# Nanobody mutations at a surface of NADH-quinone oxidoreductase subunit C

The target is bacterial NADH-quinone oxidoreductase subunit C, a component of respiratory complex I. The site spans the end of a helix, the following loop and neighboring strands. All structures and binding effects described here come from computation and would have to be confirmed by experiment.

Target sequence: MGTRYLSGLELAHRISQRLPEAVVDANPEWVEVRPDDLVEVCRFLRDDEETDFKFLSCLTAVDRLDHFEVVYHLQSFRLNQLGVLKVKVWDREEPEVPSVTSVWLGADLQEREAYDLMGIRFRGHPDLRRLFLWEGFPGHPLRKDWLAMPGQRMPGLQRFPGEPGEPDTGRG

Starting nanobody (VHH, 114 residues): QVQLVESGGGLVQAGGSLRLSCAASGSISNFIAMGWYRQAPGKQRELVAAINKLGYIKYADSVKGRFTLSRDNAKNTVYLQMNSLKPEDTAVYYCNVVIRPRYWGQGTQVTVSS

Backbone model:
Amino acid sequence: MGTRYLSGLELAHRISQRLPEAVVDANPEWVEVRPDDLVEVCRFLRDDEETDFKFLSCLTAVDRLDHFEVVYHLQSFRLNQLGVLKVKVWDREEPEVPSVTSVWLGADLQEREAYDLMGIRFRGHPDLRRLFLWEGFPGHPLRKDWLAMPGQRMPGLQRFPGEPGEPDTGRG
Amino acid sequence: QVQLVESGGGLVQAGGSLRLSCAASGSISNFIAMGWYRQAPGKQRELVAAINKLGYIKYADSVKGRFTLSRDNAKNTVYLQMNSLKPEDTAVYYCNVVIRPRYWGQGTQVTVSS
């Protein structure tokens, strides 16, 4: 049997039976939850026998101009299923969500990536520091407002993170 | 911007019933959840029952089977029918609406005498 996505509506149903105040919205593709409830929802989805999302396949951040989204791609190898969970962060000046490193250790570097490139802080992360860019780098280059001046003449703009030839980061 | 008006509390003997209501004024079209919390003297505030926008309802284990939460969408009102009341249900009951900030009512006293 092929891997299947558990619908965001099914996720919302299961989450709502335990944490009805956590579910903000849902559709067939994803469930949205409140940031304040994120860790508890993640623990539920990891530990419940019918969801069993033991693995965080991918954590991505998206800039929607008036808010950020943090999108969590969850996987159960035992049940052969995937799920998509997201939170919205409306404070662009000090964007913050709880860290899910207490739920999945694999979130460590993925949260550092989002912090480095988008400036989203992860409350409770054990070592939140830049992953690709140096600490003095001006701003967070994947924000839509960082490159508001196309064709910048500023010396020292670096290649985008992850491009070929990027120096060894030394885990830090 | 959202105002919550609670009613229906009072004194009742054990085994009796009360019906609490909470009417929300203002815009709650984007609400996440509505419901009731309670706080007994010396205890933390606890969830009694909540209904979310999708229609799912959760009850605290201590009230399952005795309390029924319902919602009138046209009136933006949530009701808590409390049957088979016990002295342990004595508390201040707070209406709650979750949007982005959480809004609370002023509380209504429920006292259950033995």

Residues are numbered sequentially along each chain, without an antibody numbering scheme. Mutations always refer to the binder, and each mutant is made from and compared with the best design so far.

In the starting model, binder A33, Y37, V98 and R102 surround target E21. CDR2 lies against target H13, S16 and P20, while binder I32 meets target V24 and R34, and binder R100 rests on target W90.

## 1. A33K+R102N

A33K+R102N is predicted to weaken binding, and the mutant has no reliable pose. Both original residues engage target E21, A33 in CDR1 by packing and R102 in CDR3 through a salt bridge. Asparagine removes that charge, and lysine may be too long for the alanine's space. The starting design is retained.

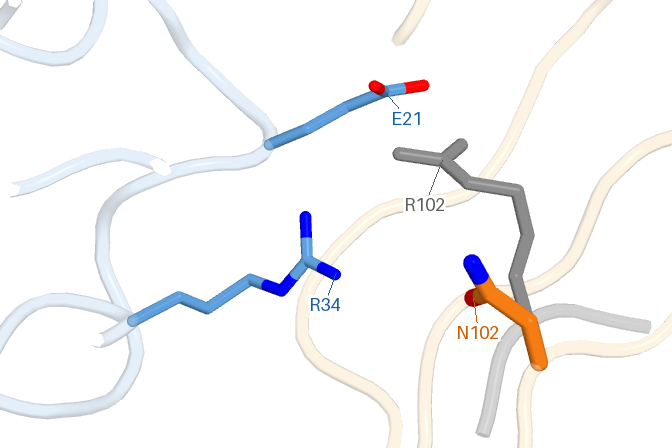
R102N, laid onto the earlier pose near target E21 and R34, with the old side chain gray, the new one orange and target residues blue. These views use one predicted model apiece and draw its polar contacts as dashes; the discussion ignores those that don't recur across predictions.

## 2. L54F+Y56F

With L54F+Y56F in CDR2, the modelled interface improves. L54 only grazes target A12 and V23, whereas F54 packs against V23 and D25. F56 gives up the tyrosine's hydrogen bond to target H13 but keeps its packing on H13 and S16 and adds Q17.

Binder K53 also gains a hydrogen bond to the target V24 backbone and a salt bridge with D25. Broader aromatic packing plausibly outweighs the lost bond, though neither mutation can be credited alone. Both are carried forward.

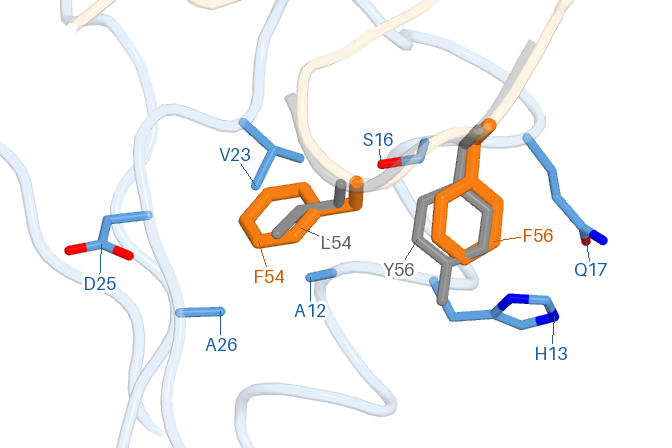
L54F and Y56F beside target A12, H13, S16, Q17, V23 and D25.

## 3. I32W+F56Y

I32W+F56Y is predicted to destabilize the complex severely, leaving no dependable binding geometry. I32 in CDR1 fits against target E21, V24 and R34, where a bulky indole may lack room. Y56 is compatible with the starting pose, which casts more suspicion on the tryptophan without proving it responsible.

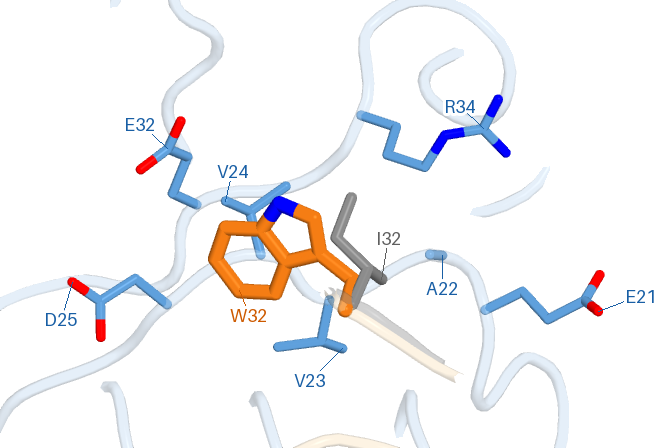
I32W, superimposed on the earlier pose near target E21, V24 and R34.

## 4. K53N+R100D

The K53N+R100D mutant ranks far lower and cannot be placed with confidence. Asparagine cannot reproduce the salt bridge from binder K53 to target D25. Aspartate lacks the long chain and flat guanidinium group that suit R100 to packing on target W90. Either loss could matter.

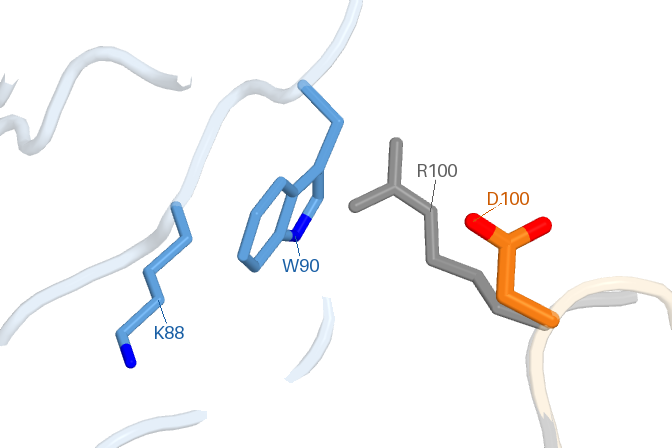
R100D, overlaid on the earlier pose beside target K88 and W90.

## 5. I99G

I99G in CDR3 is predicted to strengthen binding substantially and is carried forward. Neither isoleucine nor glycine makes a persistent target contact here, so the contacts do not explain the gain. Glycine might let the loop settle more favorably between V98 and R100, both of which touch the target.

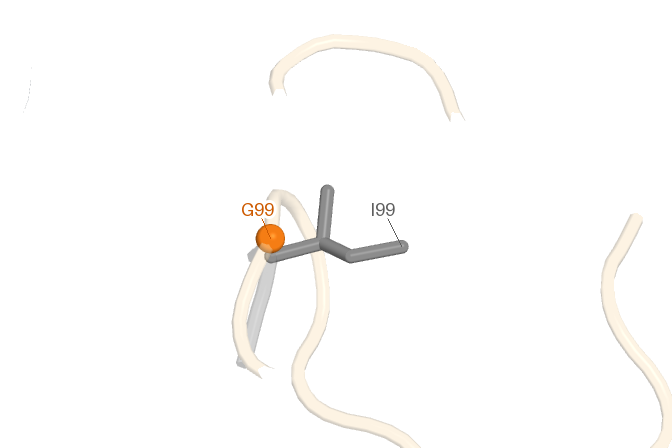
I99G, with no target residue close enough to be drawn.

## 6. A50Y+F56Y

A50Y+F56Y is predicted to impair binding markedly, and no convincing pose emerges. A50 in CDR2 sits at the edge of contact with target P20 and E21, so a tyrosine could crowd that loop. The accompanying hydroxyl at position 56, which faces the target helix, may also contribute.

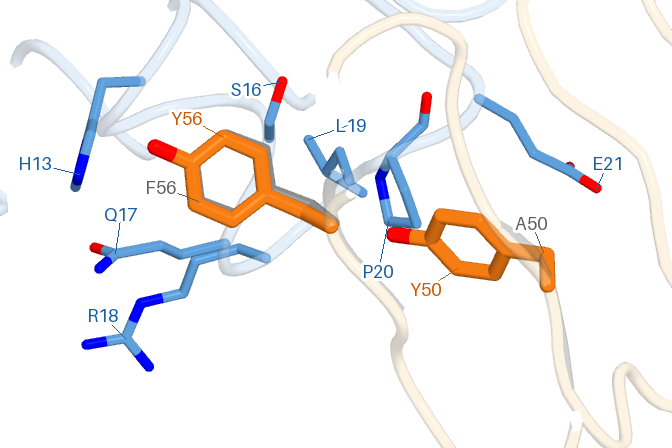
A50Y and F56Y, placed on the earlier pose near target H13, S16, Q17, P20 and E21.

## 7. A33T+R100G

The modelled interface deteriorates sharply with A33T+R100G, and the binder's position becomes uncertain. Threonine introduces a branched side chain where A33 packs on target E21, while glycine removes the side chain that covers target W90. Crowding, lost packing or both could be responsible.

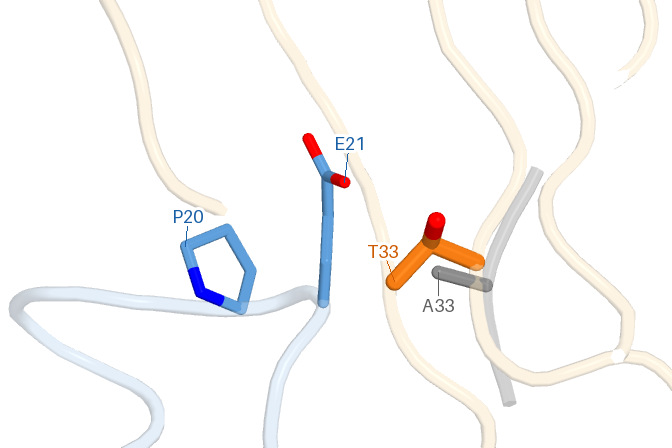
A33T next to target P20 and E21.

## 8. F56L+R102Y

F56L+R102Y ranks much lower and yields no trustworthy pose. Leucine offers less flat surface than F56 to target H13, S16 and Q17. Tyrosine at 102 would relieve the like-charge proximity to target R34, but it forfeits the salt bridge with E21. Any such relief appears insufficient to offset the losses.

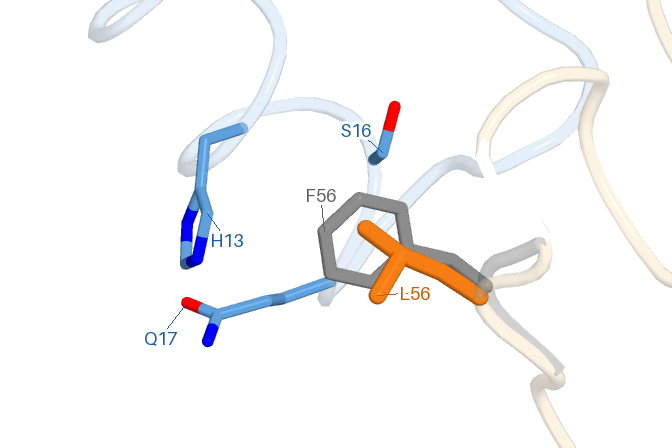
F56L, superimposed on the earlier pose beside target H13, S16 and Q17.

## 9. N30E+I32V

N30E+I32V in CDR1 is predicted to stabilize the complex, and the mutant becomes the best design so far. N30 has no lasting target contact, whereas E30 packs on target V24 and W90 and hydrogen-bonds to W90, despite lying near the like-charged target E32.

Binder V32 keeps the isoleucine's contacts with target E21, V24 and R34 and adds V23. Binder F54 also gains packing on target A12. These additions suggest a closer fit, although the two mutations' shares are unresolved.

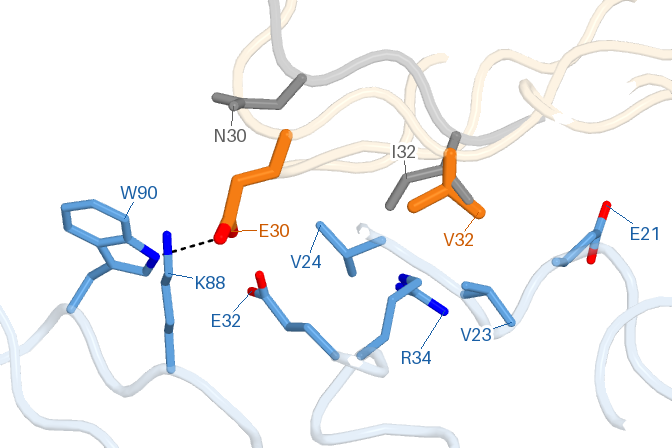
N30E and I32V among target E21, V23, V24, E32, R34 and W90.

## 10. E30I

E30I alone is predicted to weaken binding greatly, and the pose is no longer well defined. Isoleucine could offer nonpolar surface to target V24 and W90, but it cannot accept the glutamate's hydrogen bond and branches close to the backbone. Glutamate's reach and polar tip seem to matter more than avoiding the negative charge of target E32.

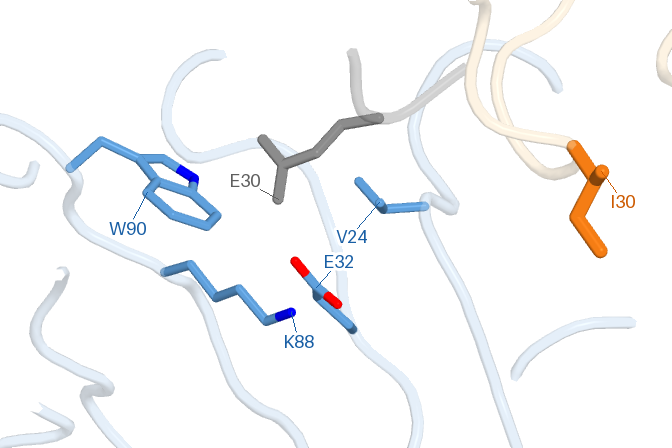
E30I, laid onto the earlier pose near target V24, E32, K88 and W90.

## 11. A33H+V98K

A33H+V98K ranks far below the best design so far, with no reliable placement. Both original residues pack on target E21, and V98 in CDR3 also meets target R34. Lysine could in principle pair with E21, but it brings positive charge toward R34, and both replacements add bulk to what is probably a tight space.

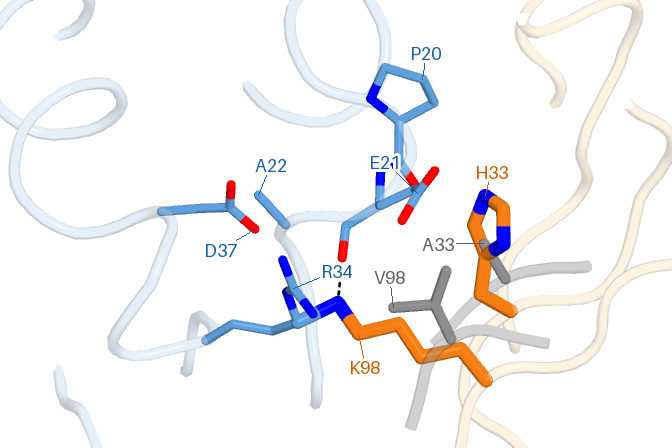
A33H and V98K near target P20, E21 and R34.

## 12. F56M+G99S

F56M+G99S is predicted to impair binding. Methionine keeps contact with target S16 and Q17 but loses H13, while S99, like the glycine in the current model, only brushes target R34.

Elsewhere, binder A33 loses its packing on target E21, and binder N52 loses both its packing on target P20 and its hydrogen bond to that residue's backbone. This suggests a shift in seating, which either mutation could cause.

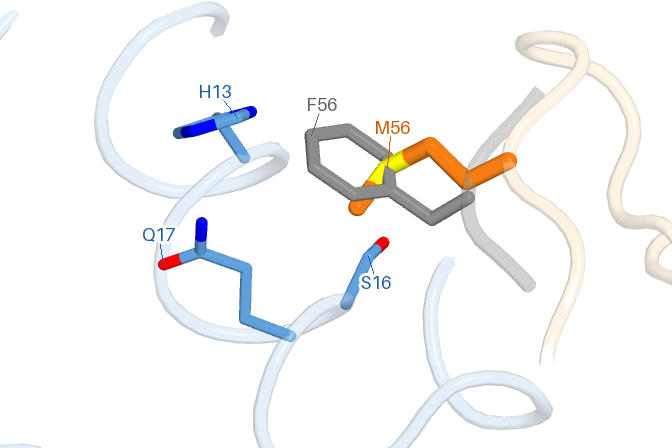
F56M beside target H13, S16 and Q17.

## 13. E30S+F54L

With E30S+F54L, the modelled interface deteriorates. The short serine scarcely reaches target W90, giving up the glutamate's hydrogen bond and its packing on V24 and W90. Leucine makes only glancing contact with target A12, S16 and V23, where F54 packs on A12, V23 and D25. Both changes thin the interface, which probably explains the decline.

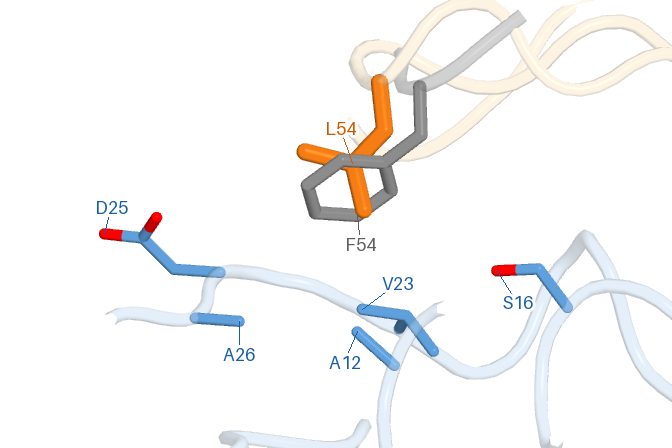
F54L near target A12, S16, V23 and D25.

## 14. N52Y

N52Y is predicted to destabilize the complex strongly and leaves no credible pose. N52 in CDR2 hydrogen-bonds to target S16 and the P20 backbone while packing on P20. Its compact amide appears well matched to the end of the helix, where a large ring is unlikely to fit or preserve both bonds.

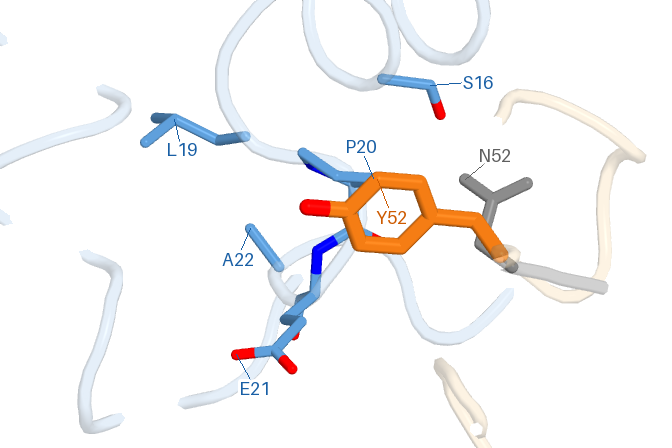
N52Y, overlaid on the earlier pose near target S16, P20 and E21.

## 15. A33V+R100E

A33V+R100E ranks much lower, and its binding geometry is unresolved. Valine enlarges the side chain against target E21, and glutamate replaces the arginine on target W90 with a shorter, oppositely charged group. Every replacement at either position accompanies a decline, but none is tested alone.

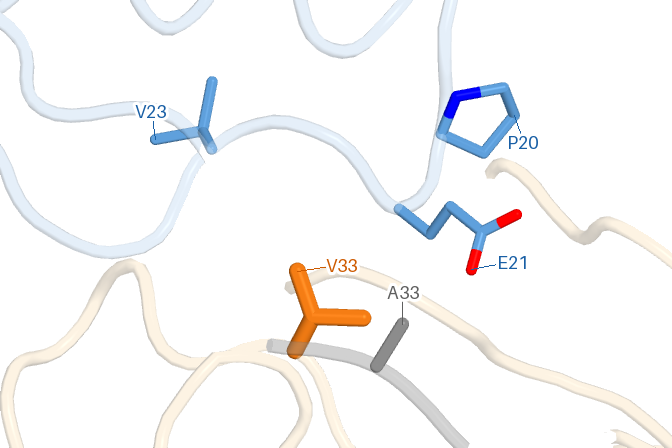
A33V beside target P20, E21 and V23.

## What the predictions favor at this site

The best design overall is mutant 9, which carries N30E+I32V+L54F+Y56F+I99G. It ranks far higher than the starting nanobody, and its interface is predicted with confidence.

Final sequence: QVQLVESGGGLVQAGGSLRLSCAASGSISEFVAMGWYRQAPGKQRELVAAINKFGFIKYADSVKGRFTLSRDNAKNTVYLQMNSLKPEDTAVYYCNVVGRPRYWGQGTQVTVSS

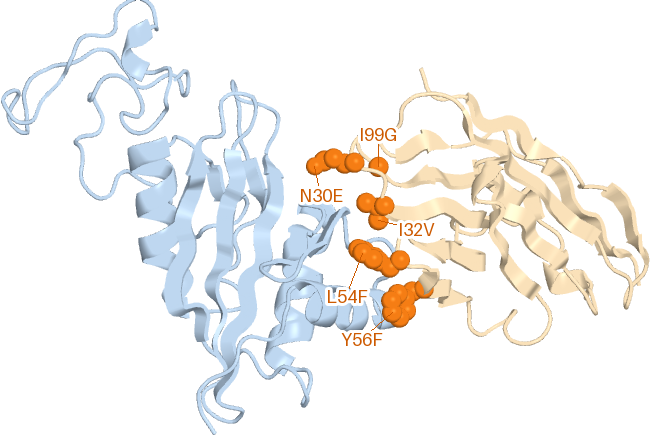
The final complex, with the target pale blue, the binder pale orange and side chains that differ from the start as orange spheres.

Around target E21, the predictions favor compact binder residues (V32, A33, A50 and V98), together with a hydrogen bond from framework Y37 and a salt bridge from R102. Along the target helix and adjoining loop and strand, they favor phenylalanines at binder positions 54 and 56 and a small amide at 52. Binder K53 and K58 add hydrogen bonds to the backbones of target V24 and R18, respectively. Target W90 is best served by long side chains, with binder E30 packing and hydrogen-bonding and R100 packing. Glycine is favored at binder position 99, for reasons the contacts leave open.

The predictions argue against added bulk at binder positions 32, 33, 50, 52 and 98, loss of the rings at 54 and 56, loss of the basic side chains at 53, 100 and 102, and a short or nonpolar residue at 30. Only I99G, E30I and N52Y are tested singly, so the remaining preferences are inferred from paired mutations and modelled contacts.